Client: The site on this target, a C-type lectin domain-containing protein from Iguania, has a methionine on a strand beside two tryptophan and phenylalanine neighbours, with an 80-residue minibinder set against it.

The target sequence is MEKLVYFGVCLLGCLAFCPTAEGARNRSLALPRSRCPPGAFYFQKMCYEYLKESASWQDAEVSCQYWRKGNLASILNEVEGAVISSYAKSVSSEKTAWIGLNAITLPEKLFWMWSDGSEYIPGSQLWDKRTPDTMISDNKCITLINLQKPNEKSRWKQTCCSDKRNYICKYKAAF

The starting binder is SAEEYLIRIAYFLIRYGNPEQAKEVKKAYKDYEKNNGSSSPSISKFLKKLEKLIDEVEKSNPDSPGAAKKAREFAEKVKQ

Structure prediction before any mutation:
């Protein structure tokens, strides 16, 4: 569905720009080759794409894997977090979005992992207040919050994994 | 290390498994920890339990075959 919309929008844009004869040189009619699909942004060899399709954390992760050959976005340092925050605020239609951080509960322990396999490093400044609540419980999933608040930093907040939310995929760029 | 791969298998099984399967993974991890350790027999025993669950979780998740494939890739790395 969205892919047809992308194509249709491009065709409408061509009518606004192109005298037909000059279209032989019509770089303004041709979509420039880009490192990421329309609606996604490029950063350090990766594409980040906000999907306006509410899903549970698990279904969102599967969607990123199936449709993008990627994962829910990992955020591995503060610069990456700032870039993702700026992008998400510019395109989001909701206050929150899933990212790829969650925990599994093993006996007497929580193990935080990024769904793309990247190592979780404790102590990130991006957590909203604290690490998640003090009670050991199953399946803690993390959202990026404050997406509708332009003057507040987007941070990580634990919430229920079954909640349906829009989400951010991260995958390798074309070049 | 082998333990890192075992934990990653456990992660995927808990994420894609039903609550009963997740309990089996947690019990297997607890048993593995009681052996204190990264001995080859303890690793092999834990892996064997995890591999059985990979098959079950795959059958329960026909729309997500990549999860079982990834878990099996980690299992092969444990064996190396």
């Amino acid at each position: 569905m969205e892919k047809l919309v992308y194509f249709g929008v491009c065709l409408l844009g061509c009518l606004a720009f192109c005298p037909t004869a000059e279209g032989a040189r019509n770089r303004s009619l041709a979509l420039p080759r880009s490192r990421c699909p329309p609606g996604a942004f490029y950063f350090q060899k990766m594409c980040y794409e906000y999907l306006k399709e509410s899903a549970s954390w698990q279904d969102a992760e599967v969607s990123c894997q199936y449709w993008r050959k990627g994962n829910l976005a990992s955020i591995l340092n503060e610069v990456e977090g700032a870039v993702i925050s700026s992008y998400a605020k510019s395109v989001s239609s909701e206050k929150t979005a899933w990212i790829g951080l969650n925990a599994i509960t093993l006996p007497e322990k929580l193990f935080w992992m990024w769904s793309d396999g990247s190592e979780y490093i404790p102590g990130s400044q991006l957590w909203d207040k604290r690490t998640p609540d003090t009670m050991i419980s199953d399946n803690k999933c993390i959202t990026l919050i404050n997406l509708q608040k332009p003057n507040e930093k987007s941070r990580w907040k634990q919430t229920c994994c079954s909640d349906k939310r829009n989400y951010i995929c991260k995958y390798k760029a074309a070049f | 290390s082998a333990e890192e791969y075992l934990i990653r298998i456990a992660y995927f099984l808990i994420r894609y498994g039903n609550p009963e399967q997740a309990k089996e993974v947690k019990k297997a991890y607890k048993d593995y920890e009681k052996n204190n350790g990264s001995s080859s027999p303890s690793i092999s025993k834990f892996l064997k339990k995890l591999e059985k669950l990979i098959d079950e979780v795959e059958k329960s998740n026909p729309d997500s075959p990549g999860a079982a494939k990834k878990a099996r890739e980690f299992a092969e790395k444990v064996k190396q």

Consultant: Its first helix lies across the target's Met113, Ile104 and Trp57, and its second meets the target's Leu106, Pro107 and Lys109. All structures and binding effects here are computed, not measured.

Client: Is swapping the binder's phenylalanine 12 to asparagine and arginine 15 to tyrosine likely to gain or lose affinity?

Consultant: Likely to lose a great deal. In helix 1, Phe12 grazes the target's Ser115 and Arg15 rests on its Trp57. The variant has no reliable modelled placement, so neither swap can be singled out. The starting design remains the current lead.

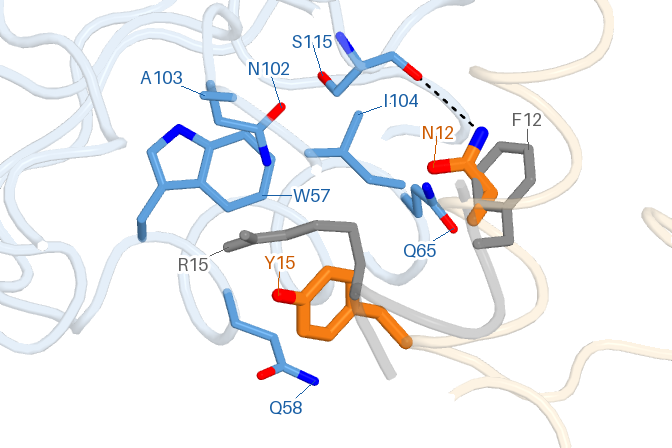
Phenylalanine 12 to asparagine and arginine 15 to tyrosine near the target's Trp57 and Ser115, with old side chains gray, new ones orange and target residues blue. Only one of the repeated predictions is pictured each time, with dashes for its possible hydrogen bonds; the discussion ignores those that don't recur across predictions.

Client: What's the likely effect of glycine 17 to alanine?

Consultant: Likely a gain in binding, making this the current lead. Neither residue at this loop position keeps contact with the target, but the binder's Ala10 now meets the target's Leu106. Alanine may restrict the backbone and steady helix 1.

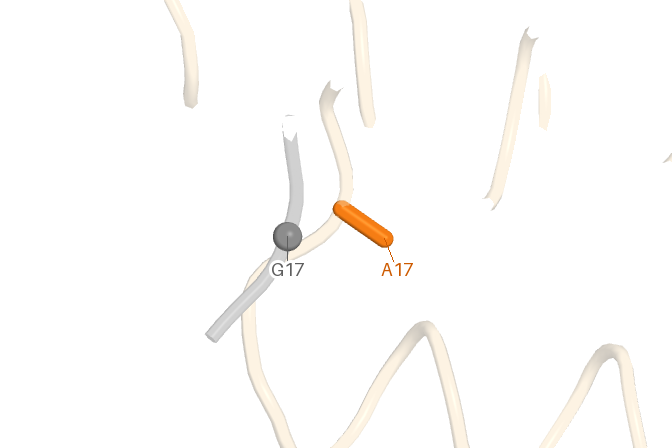
Glycine 17 to alanine, with no target residue near enough to draw.

Client: Would lysine 26 to aspartate compromise the binder's hold?

Consultant: Yes, severely in the prediction, so it is dropped. Both side chains touch the target's Pro107 from helix 2, but lysine also forms a salt bridge with its Asp138. Aspartate loses that pairing and plausibly repels Asp138. The binder's helix 4 also loses contact with the target's Val62 and Asp116.

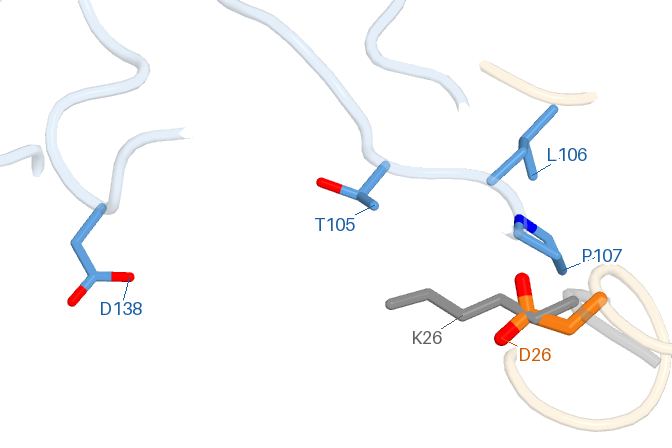
Lysine 26 to aspartate, with the target's Pro107 and Asp138.

Client: Suppose someone swaps tyrosine 16 to leucine and tyrosine 29 to alanine. Is that an upgrade?

Consultant: No, a large predicted downgrade, and both tyrosines stay. Tyr16 in helix 1 hydrogen-bonds to the target's Gln65, while Tyr29 in helix 2 covers its Leu106 and Phe111. Leucine lacks the hydroxyl and alanine the bulk. Either could matter, but the variant docks too uncertainly to tell.

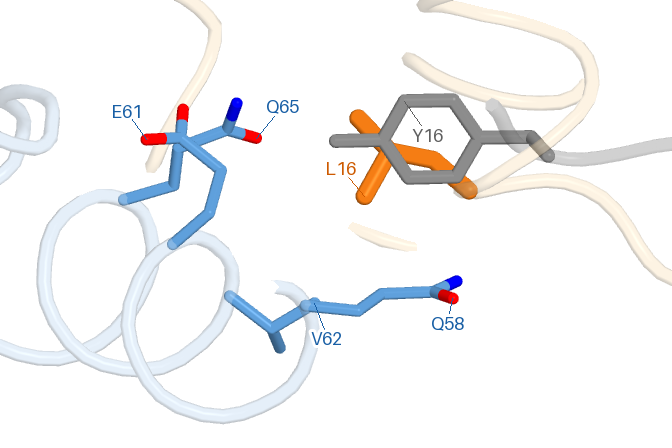
Tyrosine 16 to leucine, with the target's Val62 and Gln65.

Client: Categorise this set: isoleucine 7 to leucine, arginine 15 to leucine, lysine 30 to glutamate and lysine 48 to serine.

Consultant: Affinity-enhancing, by prediction, and all four enter the current lead. Leu15 keeps the contact with the target's Trp57, a natural partner for a nonpolar side chain, and trades a salt bridge to its Glu61 for a backbone hydrogen bond to its Gln58. Position 7 still meets the target's Phe111, now joined by the binder's Arg8 and Tyr11, and Phe12 reaches the target's Met113. Positions 30 and 48 make little or no contact. Helix 1 may sit better, despite some lost contacts, but no single swap earns the credit.

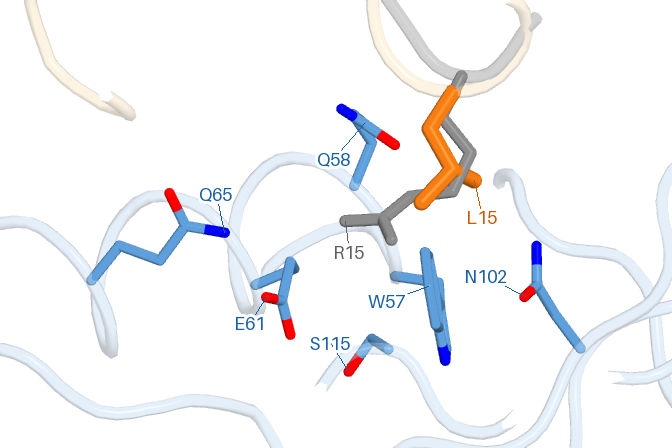
Arginine 15 to leucine, with the target's Trp57, Gln58 and Glu61.

Client: Is binding diminished with tyrosine 11 to glutamine and aspartate 63 to asparagine?

Consultant: Yes, greatly in the prediction, so the pair is rejected. Gln11 keeps the tyrosine's hydrogen bonds to the target's Asn102 and Met113 backbone, but no longer lies against its Phe111 or Ser115. Position 63, in helix 4, shifts from the target's Tyr66 to its Val62. The binder's Arg8 and Phe12 also lose contacts, hinting at a disturbed helix 1.

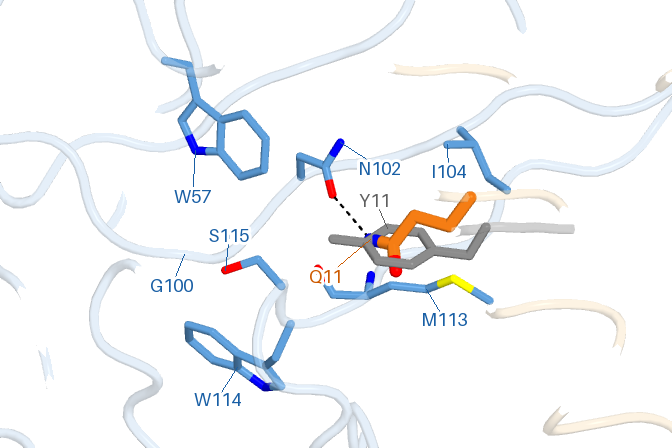
Tyrosine 11 to glutamine, with the target's Asn102, Ile104 and Met113.

Client: Is serine 38 to aspartate likely to gain or lose affinity?

Consultant: Likely neither, and it is not kept. This loop position has no lasting target contact with either residue. The binder's Leu7 picks up the target's Lys109, to no evident benefit.

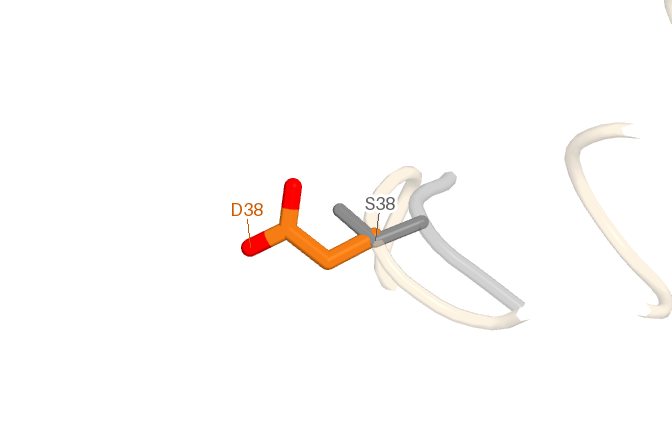
Serine 38 to aspartate, with no target residue within drawing range.

Client: What's the likely effect of proline 65 to valine with glycine 66 to serine?

Consultant: Likely a gain, and both join the current lead. The old helix 4 residues only brush the target's Gln65, as does the new serine, while valine makes no regular contact. Elsewhere, the binder's Leu7 gains the target's Lys109, and Asp63 its Val62. Direct contacts explain little, so a change in the helix's shape is possible.

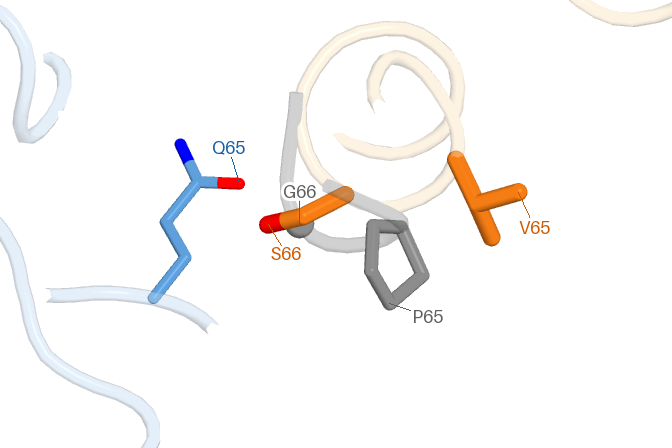
Proline 65 to valine and glycine 66 to serine, with the target's Gln65.

Client: Would leucine 7 to methionine, aspartate 63 to tyrosine, lysine 70 to arginine and phenylalanine 74 to isoleucine compromise the hold?

Consultant: Yes, likely, so the current lead stands. Met7 adds a contact with the target's Leu106, and positions 63 and 70 keep their partners. However, Ile74 in helix 4 loses the phenylalanine's contact with the target's Met113, and the binder's Phe12 leaves the target's Gly117. Aromatic rings suit methionine, making position 74 a suspect, though unproven.

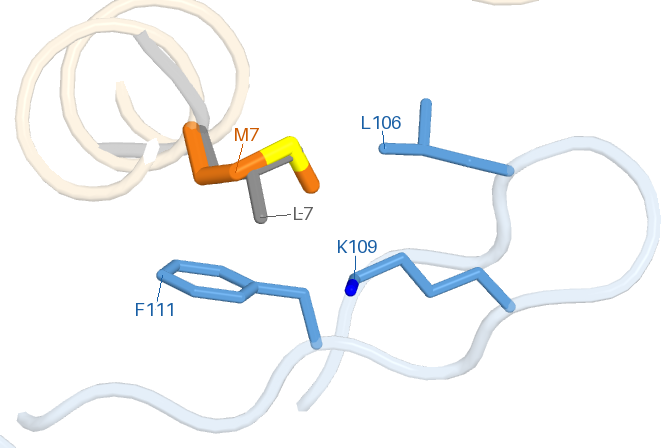
Leucine 7 to methionine, with the target's Leu106, Lys109 and Phe111.

Client: Suppose we take glutamate 4 to aspartate, alanine 10 to leucine, phenylalanine 12 to leucine and phenylalanine 74 to isoleucine. An upgrade?

Consultant: No, a steep predicted downgrade, and none is kept. Leu10 reaches the target's Leu106, but the shorter Asp4 leaves its Phe111, and both replacements for phenylalanine fall away from its Met113. The binder's Arg8 also loses its salt bridge to the target's Glu119. Uncovering the methionine may be part of the cost.

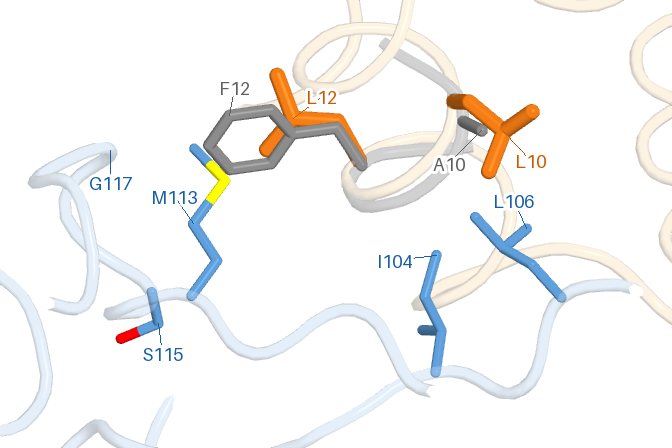
Alanine 10 to leucine and phenylalanine 12 to leucine, with the target's Leu106, Met113 and Gly117.

Client: Categorise aspartate 63 to asparagine on its own.

Consultant: Affinity-neutral, as modelled, so aspartate stays. Either touches the target's Val62, and the charge seems unimportant. That points to Gln11 in the earlier paired trial, although the lead has changed since.

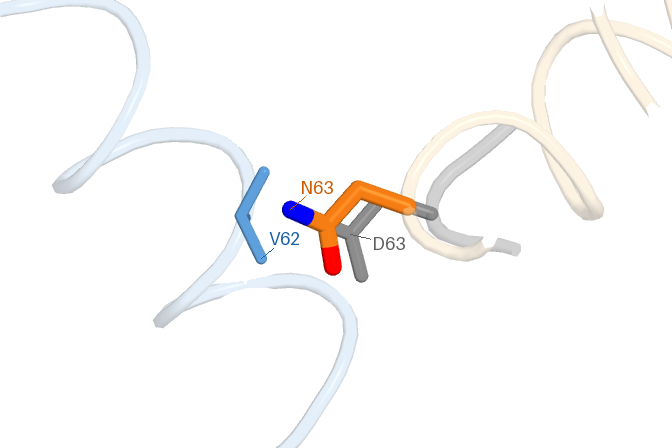
Aspartate 63 to asparagine, with the target's Val62.

Client: Is binding diminished by lysine 59 to alanine?

Consultant: No, it is predicted to be undiminished, and the lead is unchanged. This helix 3 position has no persistent contact with the target before or after.

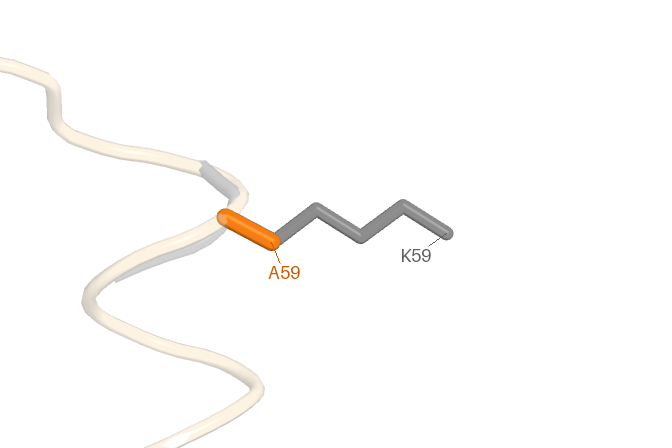
Lysine 59 to alanine, with no target residue close enough to show.

Client: Is tyrosine 11 to glycine likely to gain or lose affinity?

Consultant: Likely neither, and tyrosine stays. Glycine gives up the hydrogen bonds and only skims the target's Ile104, Phe111 and Met113. New contacts, from the binder's Arg8 to the target's Gly117 backbone and from Ile14 to its Leu106, may compensate, but the contacts don't fully explain this. Losing the ring therefore cannot by itself account for the glutamine result.

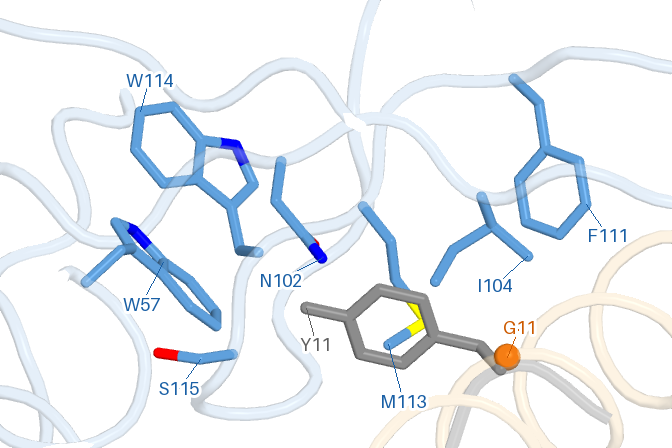
Tyrosine 11 to glycine, with the target's Asn102, Ile104, Phe111 and Met113.

Client: What's the likely effect of glutamate 30 to arginine?

Consultant: Likely no real change, so it is not adopted. Arginine lies more fully against the target's Pro107, but this edge of helix 2 seems to accept either charge.

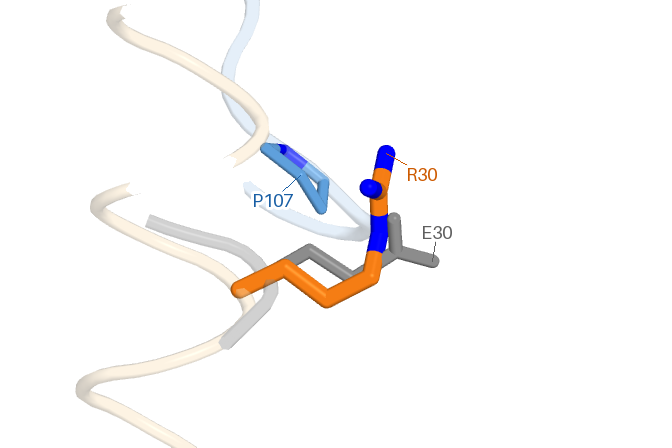
Glutamate 30 to arginine, with the target's Pro107.

Client: Would leucine 7 to tryptophan, phenylalanine 12 to tyrosine, tyrosine 29 to phenylalanine and aspartate 63 to proline compromise the hold?

Consultant: Yes, very likely to a large degree, and the set is dropped. Trp7 and Pro63 keep their predecessors' partners. Tyr12 trades the target's Gly117 for a hydrogen bond to its Ser115 backbone. Phe29 keeps the target's Leu106 but loses its Pro107 and Lys109, and the binder's Phe74 leaves the target's Met113. Crowding or a strained helix 4 could contribute, but the causes can't be separated.

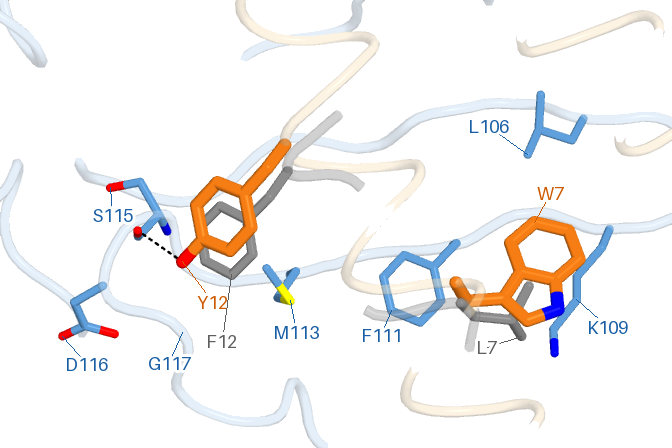
Leucine 7 to tryptophan and phenylalanine 12 to tyrosine, with the target's Phe111, Met113 and Ser115.

Client: Suppose someone swaps glutamate 4 to aspartate, arginine 8 to lysine, lysine 26 to arginine and aspartate 63 to glutamate. An upgrade?

Consultant: No, more of a wash in the prediction, and none is carried forward. Positions 4 and 8 leave the target's Phe111, and Lys8 loses the salt bridge to its Glu119 while still touching its Met113. Arg26 adds a hydrogen bond to the target's Thr105 backbone, perhaps offsetting this, and Glu63 stays on its Val62.

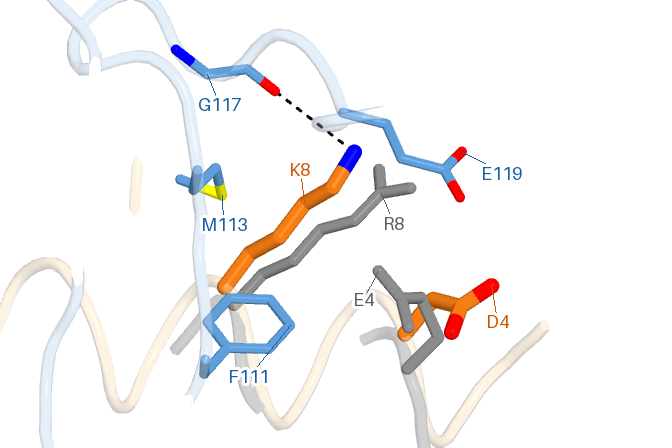
Glutamate 4 to aspartate and arginine 8 to lysine, with the target's Phe111, Met113 and Glu119.

Client: Which design is best overall?

Consultant: The current lead, with Leu7, Leu15, Ala17, Glu30, Ser48, Val65 and Ser66. It is predicted to bind far better than the start, with a confidently modelled interface.

Its sequence is SAEEYLLRIAYFLILYANPEQAKEVKKAYEDYEKNNGSSSPSISKFLSKLEKLIDEVEKSNPDSVSAAKKAREFAEKVKQ

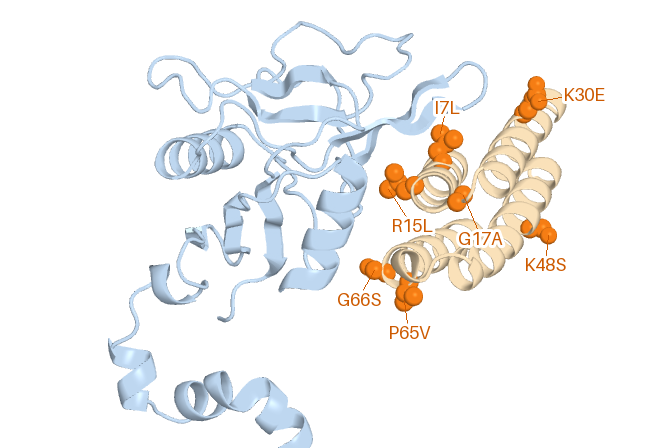
The final complex, with the target pale blue, the binder pale orange and side chains that differ from the start as orange spheres.

Client: What does this target want from a binder?

Consultant: The predictions favor covering its nonpolar patches. The binder's Phe12 and Phe74 meet the target's Met113, Leu7 its Phe111, Ile14 its Ile104, Leu15 its Trp57, and Tyr29 its Leu106 and Pro107. The binder's Tyr16 and Lys70 add hydrogen bonds, and Arg8 a dispensable-looking salt bridge. Tyr11 makes broad contact, yet glycine is tolerated there.

They also favor lysine or arginine at binder position 26, alanine at 17, and valine with serine at 65 and 66. Avoid aspartate at 26 and probably glutamine at 11. Be wary of replacing the aromatics at 12, 16, 29 and 74: every such variant fares worse, though always with other swaps alongside.